# Mutating a nanobody against a ribosomal subunit interface protein

The target is the ribosomal subunit interface protein from Candidatus Doudnabacteria, or possibly one domain of it.

Target sequence: MNITIKTTNFKLTNAIREYVENKLKSLYRHSGKLQIARIELEFLETKHTGEKYRAEATVDAPHAVYRAESTMTDLYASIDTLIPKIVTQIEKNKEKSVSKNRKAQRELKAQQ

Starting nanobody, numbered sequentially along the chain: EVQLVESGGGLVQAGGSLRLSCVASGINISSNSLAWYRQPPGNERDWVATIPPDRTYYADSVKGRFTVSRDNAKNTLYLQMNSLEPEDTATYYCWDTNNLIWGQGTLVTVSS

Folding the sequences together gives this model.
Amino acid sequence: MNITIKTTNFKLTNAIREYVENKLKSLYRHSGKLQIARIELEFLETKHTGEKYRAEATVDAPHAVYRAESTMTDLYASIDTLIPKIVTQIEKNKEKSVSKNRKAQRELKAQQ
Amino acid sequence: EVQLVESGGGLVQAGGSLRLSCVASGINISSNSLAWYRQPPGNERDWVATIPPDRTYYADSVKGRFTVSRDNAKNTLYLQMNSLEPEDTATYYCWDTNNLIWGQGTLVTVSS
């Protein structure tokens, strides 16, 4: 799986890169069909909301694109909370695919 | 076999307290990023708190009322819930971001 990381308003360190890559490695083990993961990390500072980190993931698979976003006061917490959101979407897509295959098999059997 | 098992849920009056436990087996959680999530009836799973190895983060709705901790000797994550409100009613889930596993959930019901 190819991983790209973009940071806005702060420096992408080796520690951050390794943290992101380790989390995505576990995700790839969960679903070996994932092809590309694009990670965007952004430091946000406003007088209204204070200091926060936005993390966004866009993950490509052969017939799906999974997206998640999380914004928290800690960068690593923002990264961590993306992961269950992506896993949920992958699992929902698996359920839809199984349902479609069952329908196709019933229709084929009915023609015979 | 890798498992997370939550316990300690139940029925409690508003203003009361509960302590939830999440016991891990098959993995060592001492250096993992762990989290509590909750799913109110008929709603999506919401983030409650995250405990990376070095500090803890809370959702705004639970700050000052909930405390997450870990006991590495017991391989256990805790959630101390105080000043409970009816809107805290949910199934509470433990999540390990490093291993991508959920627990089975424990139901907390807060009556008015």

All structures and changes in binding described here are computed predictions, not measurements.

## Trial 1

With leucine in place of Trp95 and valine in place of Thr97, both in CDR3, the nanobody is predicted to bind far less readily than the starting baseline. No reliable pose emerges. Trp95 had rested on the target's Ile83 and Pro84, and Thr97 on its Lys23, Asp80 and Ile83. Losing a broad ring or a hydroxyl could each be responsible.

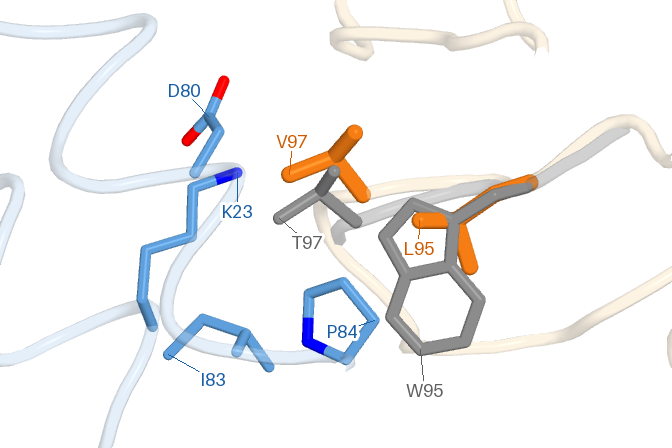
Leu95 and Val97, overlaid on the earlier pose near Lys23, Asp80, Ile83 and Pro84, with old side chains gray, new ones orange and target residues blue. The close-ups each come from a single predicted structure, whose polar contacts are dashed; the description keeps to bonds found in a majority of the models.

## Trial 2

Glutamine in place of Ser33 in CDR1, with isoleucine in place of Thr50 in CDR2, is expected to hinder binding severely. Ser33 had hydrogen-bonded to the target's Asp80, while Thr50 only grazed Asp80 and Thr81. The variant has no dependable pose, perhaps because the larger side chains crowd this helix.

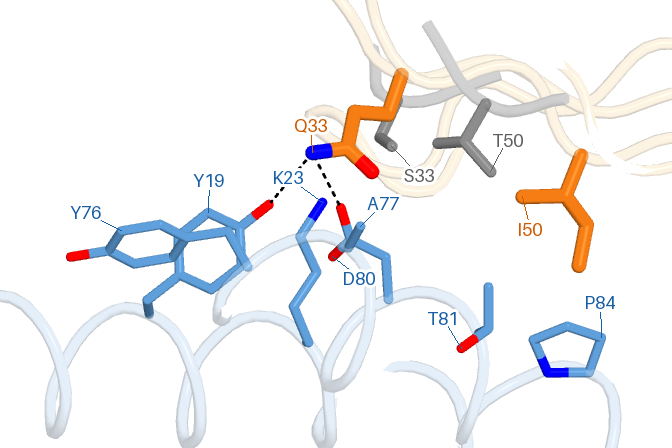
Gln33 and Ile50 near the target's Lys23, Asp80 and Thr81.

## Trial 3

The mutations are serine in place of Asn98 and proline in place of Leu100, and the computed verdict is strongly destabilizing for binding. These CDR3 positions had supplied, respectively, a backbone hydrogen bond to the target's Ser26 and packing against its Ser26, Leu27 and Ile83. Proline may distort the loop, but the pair cannot be separated and the pose is uncertain.

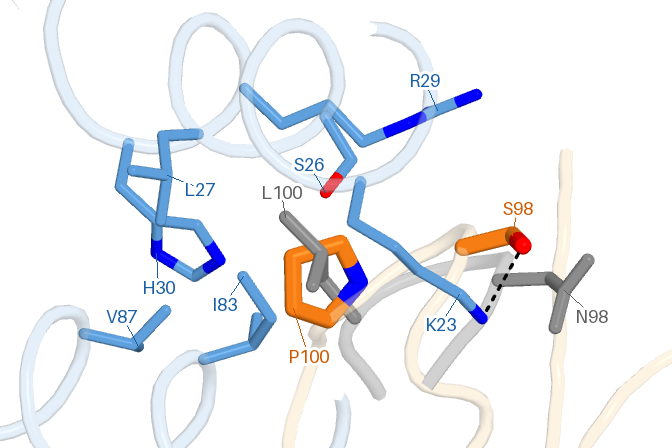
Ser98 and Pro100 near the target's Ser26, Leu27 and Ile83.

## Trial 4

A variant with tryptophan in place of both Tyr57 and Leu100 is predicted to associate far less readily. Tyr57, in CDR2, had hydrogen-bonded to the target's Asp74 and lain against Ala77. No convincing pose remains, and either indole may be too bulky for its site.

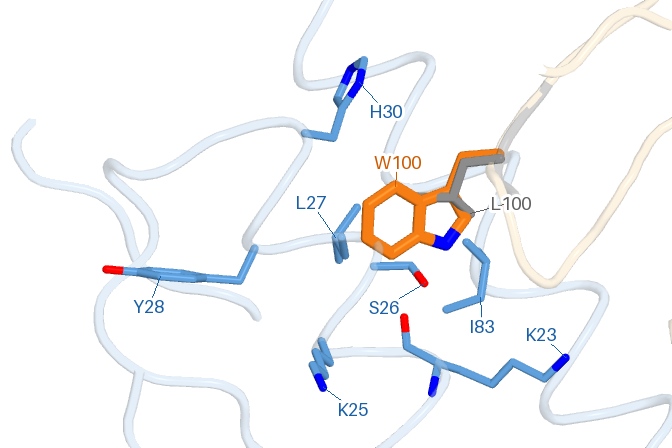
Trp100, overlaid on the earlier pose near the target's Ser26, Leu27 and Ile83.

## Trial 5

Arginine in place of Pro52, with asparagine in place of Tyr57, helps predicted binding, and the pair becomes the baseline. Pro52 had no lasting contact, whereas Arg52 forms salt bridges with the target's Asp74 and Asp80 and leans on Tyr76. Asn57 touches Asp74 without the former hydrogen bond. Elsewhere, the binder's Thr97 gains hydrogen bonds to the target's Lys23, and Trp95 leaves Ile83. A positive charge suits this acidic patch, though neither mutation can take the credit alone.

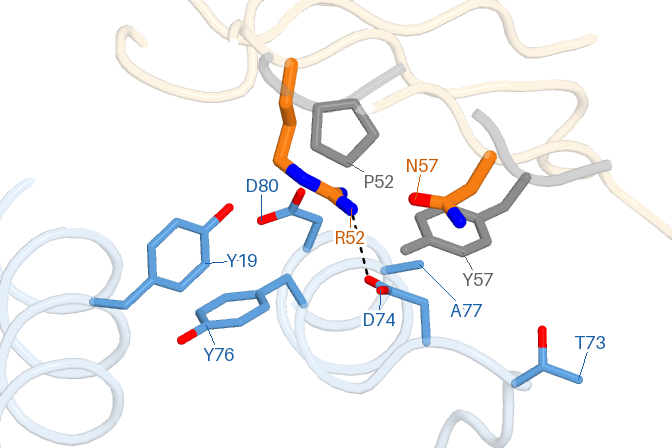
Arg52 and Asn57 near the target's Asp74, Tyr76 and Asp80.

## Trial 6

Glutamine in place of Asn98 is computed to be about neutral, so the baseline stands. The backbone hydrogen bond to the target's Ser26 gives way to glancing contact with Ser26 and Arg29. The binder also loses Arg52's salt bridge to Asp74 and Thr97's backbone bond to Lys23. The contacts do not explain why this costs so little.

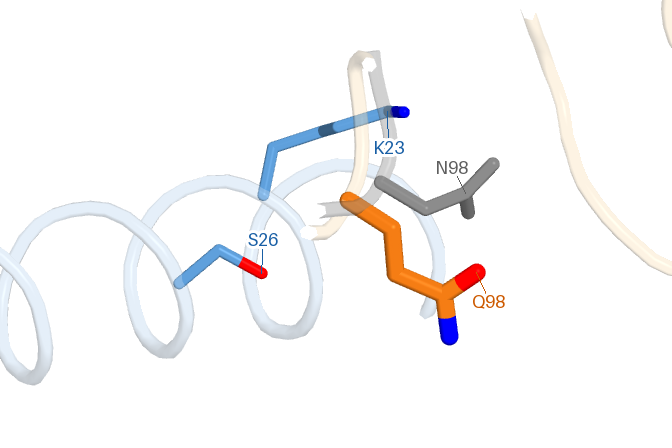
Gln98 near the target's Lys23 and Ser26.

## Trial 7

With aspartate in place of Asn98 and isoleucine in place of Leu100, the nanobody is predicted to bind more readily, and both are kept. Asp98 retains the backbone bond to the target's Ser26 and adds a salt bridge to Lys23. Ile100 still touches Ser26 but trades Leu27 and Ile83 for His30 and Val87. The binder's Thr97 now packs against Lys23 and Ile83, giving up its hydrogen bonds, and Ser33 regains its bond to Asp80. Charge pairing, repacking or both could account for the gain.

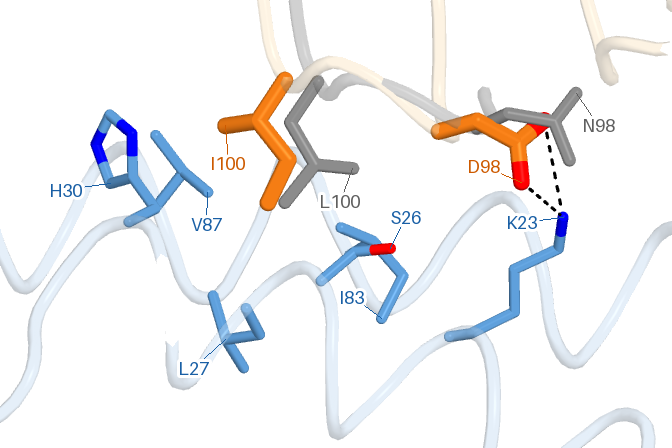
Asp98 and Ile100 near the target's Lys23, Ser26, His30 and Val87.

## Trial 8

Glutamate in place of Ser33 is expected to hinder binding badly, and leaves no credible pose. Serine had hydrogen-bonded to the target's Asp80, which a carboxylate would probably repel. Since neutral glutamine also appeared in a much poorer variant, length may matter too.

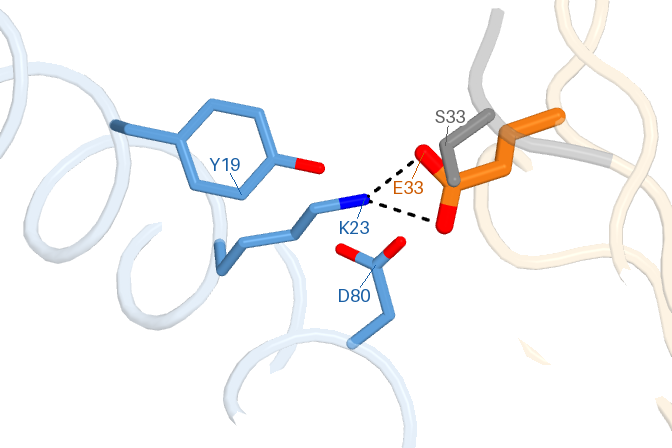
Glu33 near the target's Tyr19, Lys23 and Asp80.

## Trial 9

The mutation is arginine in place of Asn57, and the computed verdict is destabilizing. Asparagine had packed against the target's Asp74 and Ala77. Arginine drops Ala77 and forms a salt bridge to Asp74, while the binder's Arg52 loses its own. The bridge seems merely to change hands, at the cost of a close fit.

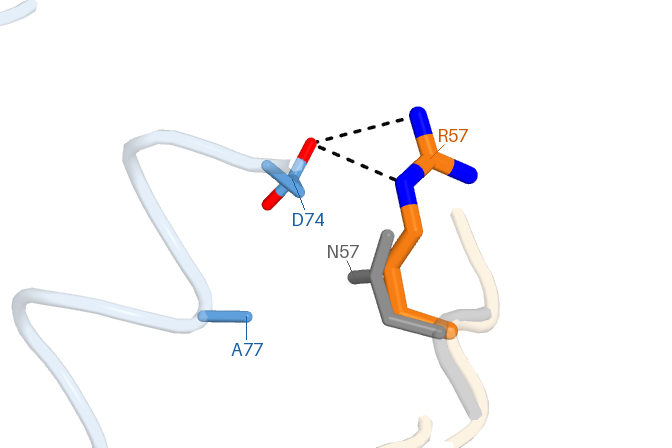
Arg57 near the target's Asp74 and Ala77.

## Trial 10

The variant with threonine in place of Ser33 is predicted to associate more readily and becomes the baseline. Position 33 switches its hydrogen bond from the target's Asp80 to Lys23, and the binder's Asn57 gains one to Asp74. Threonine keeps a short reach and a hydroxyl, and its methyl may help orient that group.

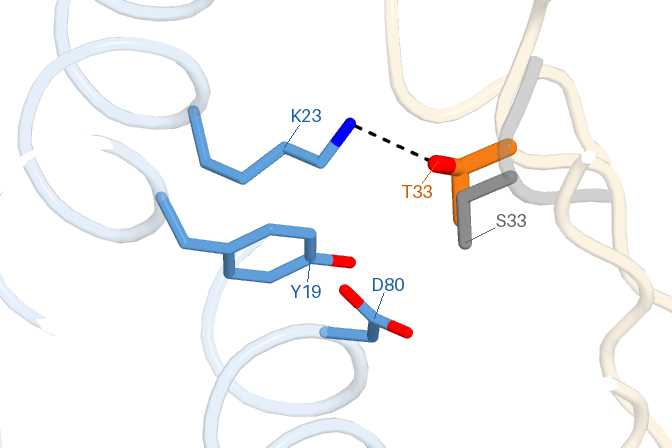
Thr33 near the target's Tyr19, Lys23 and Asp80.

## Trial 11

Serine in place of Arg52 helps predicted binding and is carried forward. By now Arg52 only packs against the target's Tyr19 and Tyr76, and serine makes no persistent contact. However, the binder's Arg55 gains a hydrogen bond to Tyr19 and a salt bridge to Asp80. Removing one arginine apparently makes room for a better-placed one.

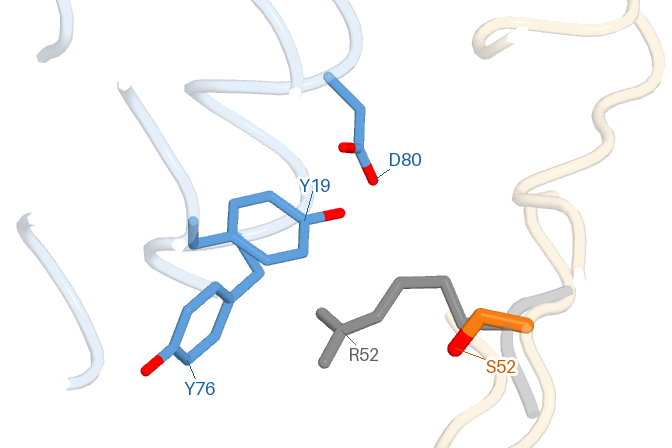
Ser52 near the target's Tyr19, Tyr76 and Asp80.

## Trial 12

Glycine in place of Arg55, with glutamine in place of Asn57, is computed to be strongly destabilizing, with no trustworthy pose. Glycine cannot reproduce arginine's contacts with the target's Tyr19, Tyr76 and Asp80, and the longer amide may fit poorly at Asp74 and Ala77. Their shares of the loss are unresolved.

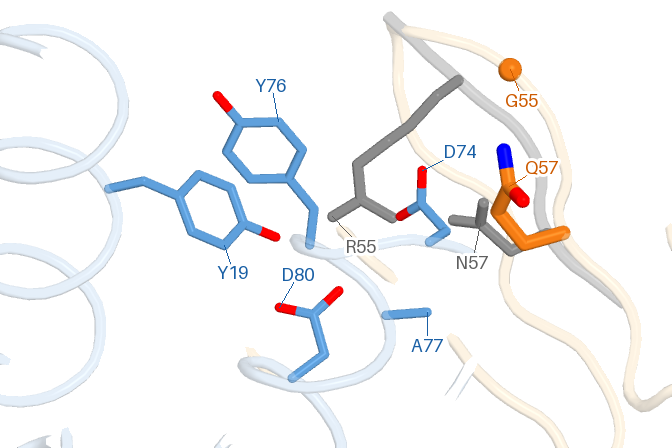
Gly55 and Gln57 near the target's Tyr19, Asp74, Tyr76 and Asp80.

## Trial 13

With aspartate in place of Thr97, the nanobody is predicted to bind far less readily. Asp97 forms a salt bridge to the target's Lys23 but abandons Ile83. The binder's Thr33 and Asp98 both lose their bonds to that lysine, and Asn57 leaves Ala77. The new carboxylate seems to displace existing partners while sacrificing nonpolar packing.

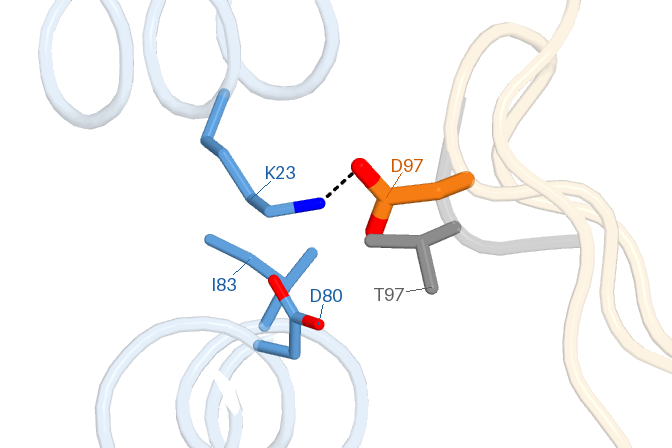
Asp97 near the target's Lys23, Asp80 and Ile83.

## Trial 14

Tyrosine in place of Asn57, restoring the starting residue, is expected to hinder binding greatly. The ring covers the target's Asp74, Tyr76 and Ala77, but the hydrogen bond to Asp74 disappears, as do the binder's Arg55 bonds to Tyr19 and Asp80. A bulky residue here probably keeps that arginine from seating.

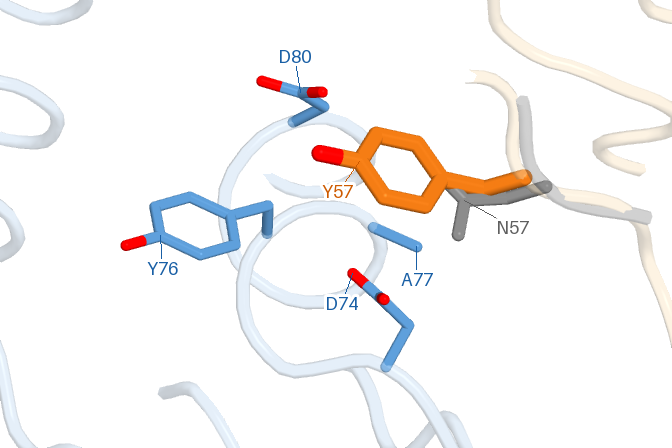
Tyr57 near the target's Asp74, Tyr76, Ala77 and Asp80.

## Trial 15

The mutation is threonine in place of Arg55, and the computed verdict is strongly destabilizing. Short and uncharged, threonine keeps none of the contacts with the target's Tyr19, Tyr76 and Asp80. The binder's Ile100 picks up the target's Ser26, as in the previous two trials, evidently without compensating.

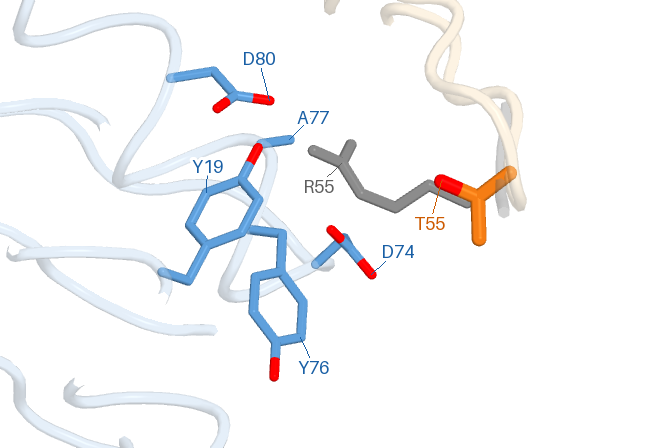
Thr55 near the target's Tyr19, Tyr76 and Asp80.

## Trial 16

A variant with phenylalanine in place of Asn57 and glutamate in place of Ile100 is predicted to associate far less readily, and has no reliable pose. Phenylalanine's ring cannot hydrogen-bond to the target's Asp74, and glutamate puts a charge where isoleucine lay against His30 and Val87. Either could be costly.

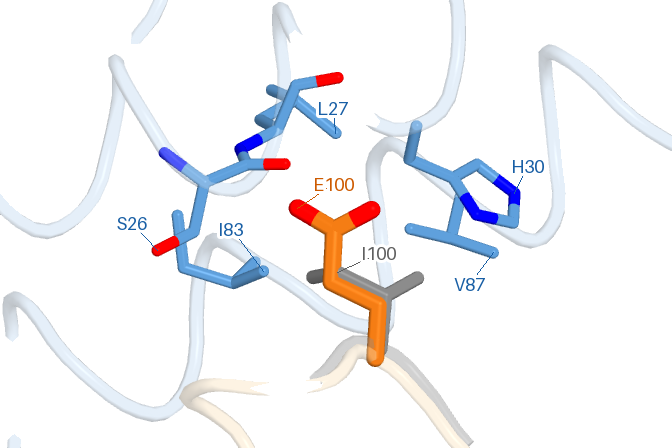
Glu100, overlaid on the earlier pose near the target's His30, Ile83 and Val87.

## Trial 17

Methionine in place of Arg55 severely hinders predicted binding. It preserves packing on the target's Tyr76 but cannot make the bonds to Tyr19 and Asp80, and the binder's Asn57 slips off Ala77. Taken with the threonine result, this suggests that the position needs arginine's charged, hydrogen-bonding tip as well as its reach.

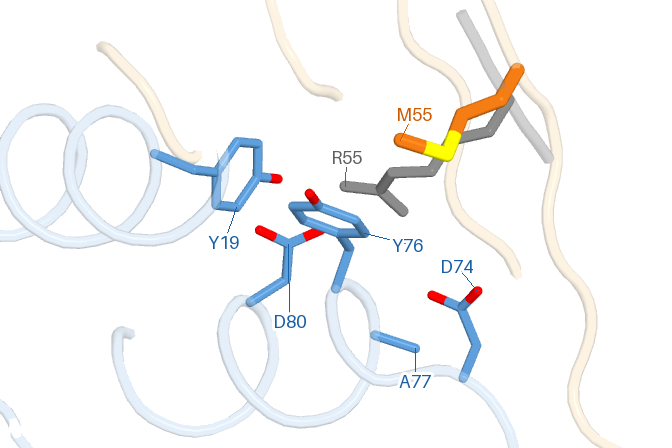
Met55 near the target's Tyr19, Tyr76 and Asp80.

## What the target wants from a binder

The best design is the baseline from trial 11, carrying Thr33, Ser52, Asn57, Asp98 and Ile100. It is predicted to bind far better than the starting nanobody, with a confidently modelled interface.

Final sequence: EVQLVESGGGLVQAGGSLRLSCVASGINISSNTLAWYRQPPGNERDWVATISPDRTNYADSVKGRFTVSRDNAKNTLYLQMNSLEPEDTATYYCWDTDNIIWGQGTLVTVSS

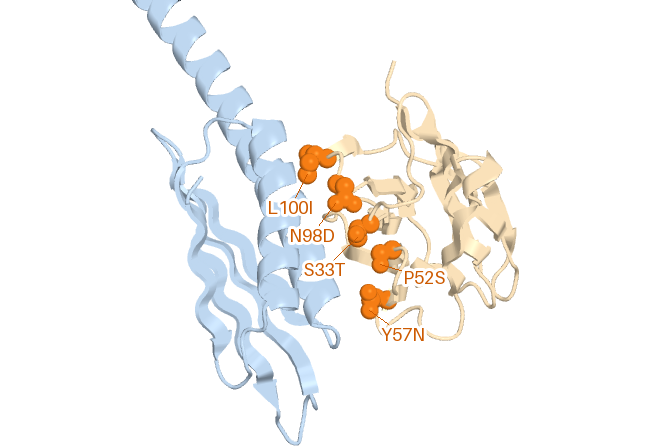
The final complex, with the target pale blue, the binder pale orange and side chains that differ from the start as orange spheres.

In CDR2, the predictions favor arginine at 55, engaging the target's Tyr19, Tyr76 and Asp80. It appears to work best with small neighbors: serine at 52, and asparagine at 57 to meet the target's Asp74 and Ala77.

Around the target's Lys23, they favor threonine at binder position 33 for a hydrogen bond and at 97 for packing that extends to Ile83. Aspartate at 98 supplies the salt bridge, and isoleucine at 100 rests on the target's His30 and Val87, although these two were only introduced together.

The binder's Tyr37, Trp95 and Trp102 cover the target's Pro84, while Trp47 lies over its Met72, Ala77 and Thr81. These aromatics persist from the start, but none was tested alone.

The predictions argue against replacing Arg55, putting long or aromatic side chains at 57, or placing acids at 33 or 97. A new salt bridge is no guarantee of a predicted gain when it takes a partner that another residue already holds.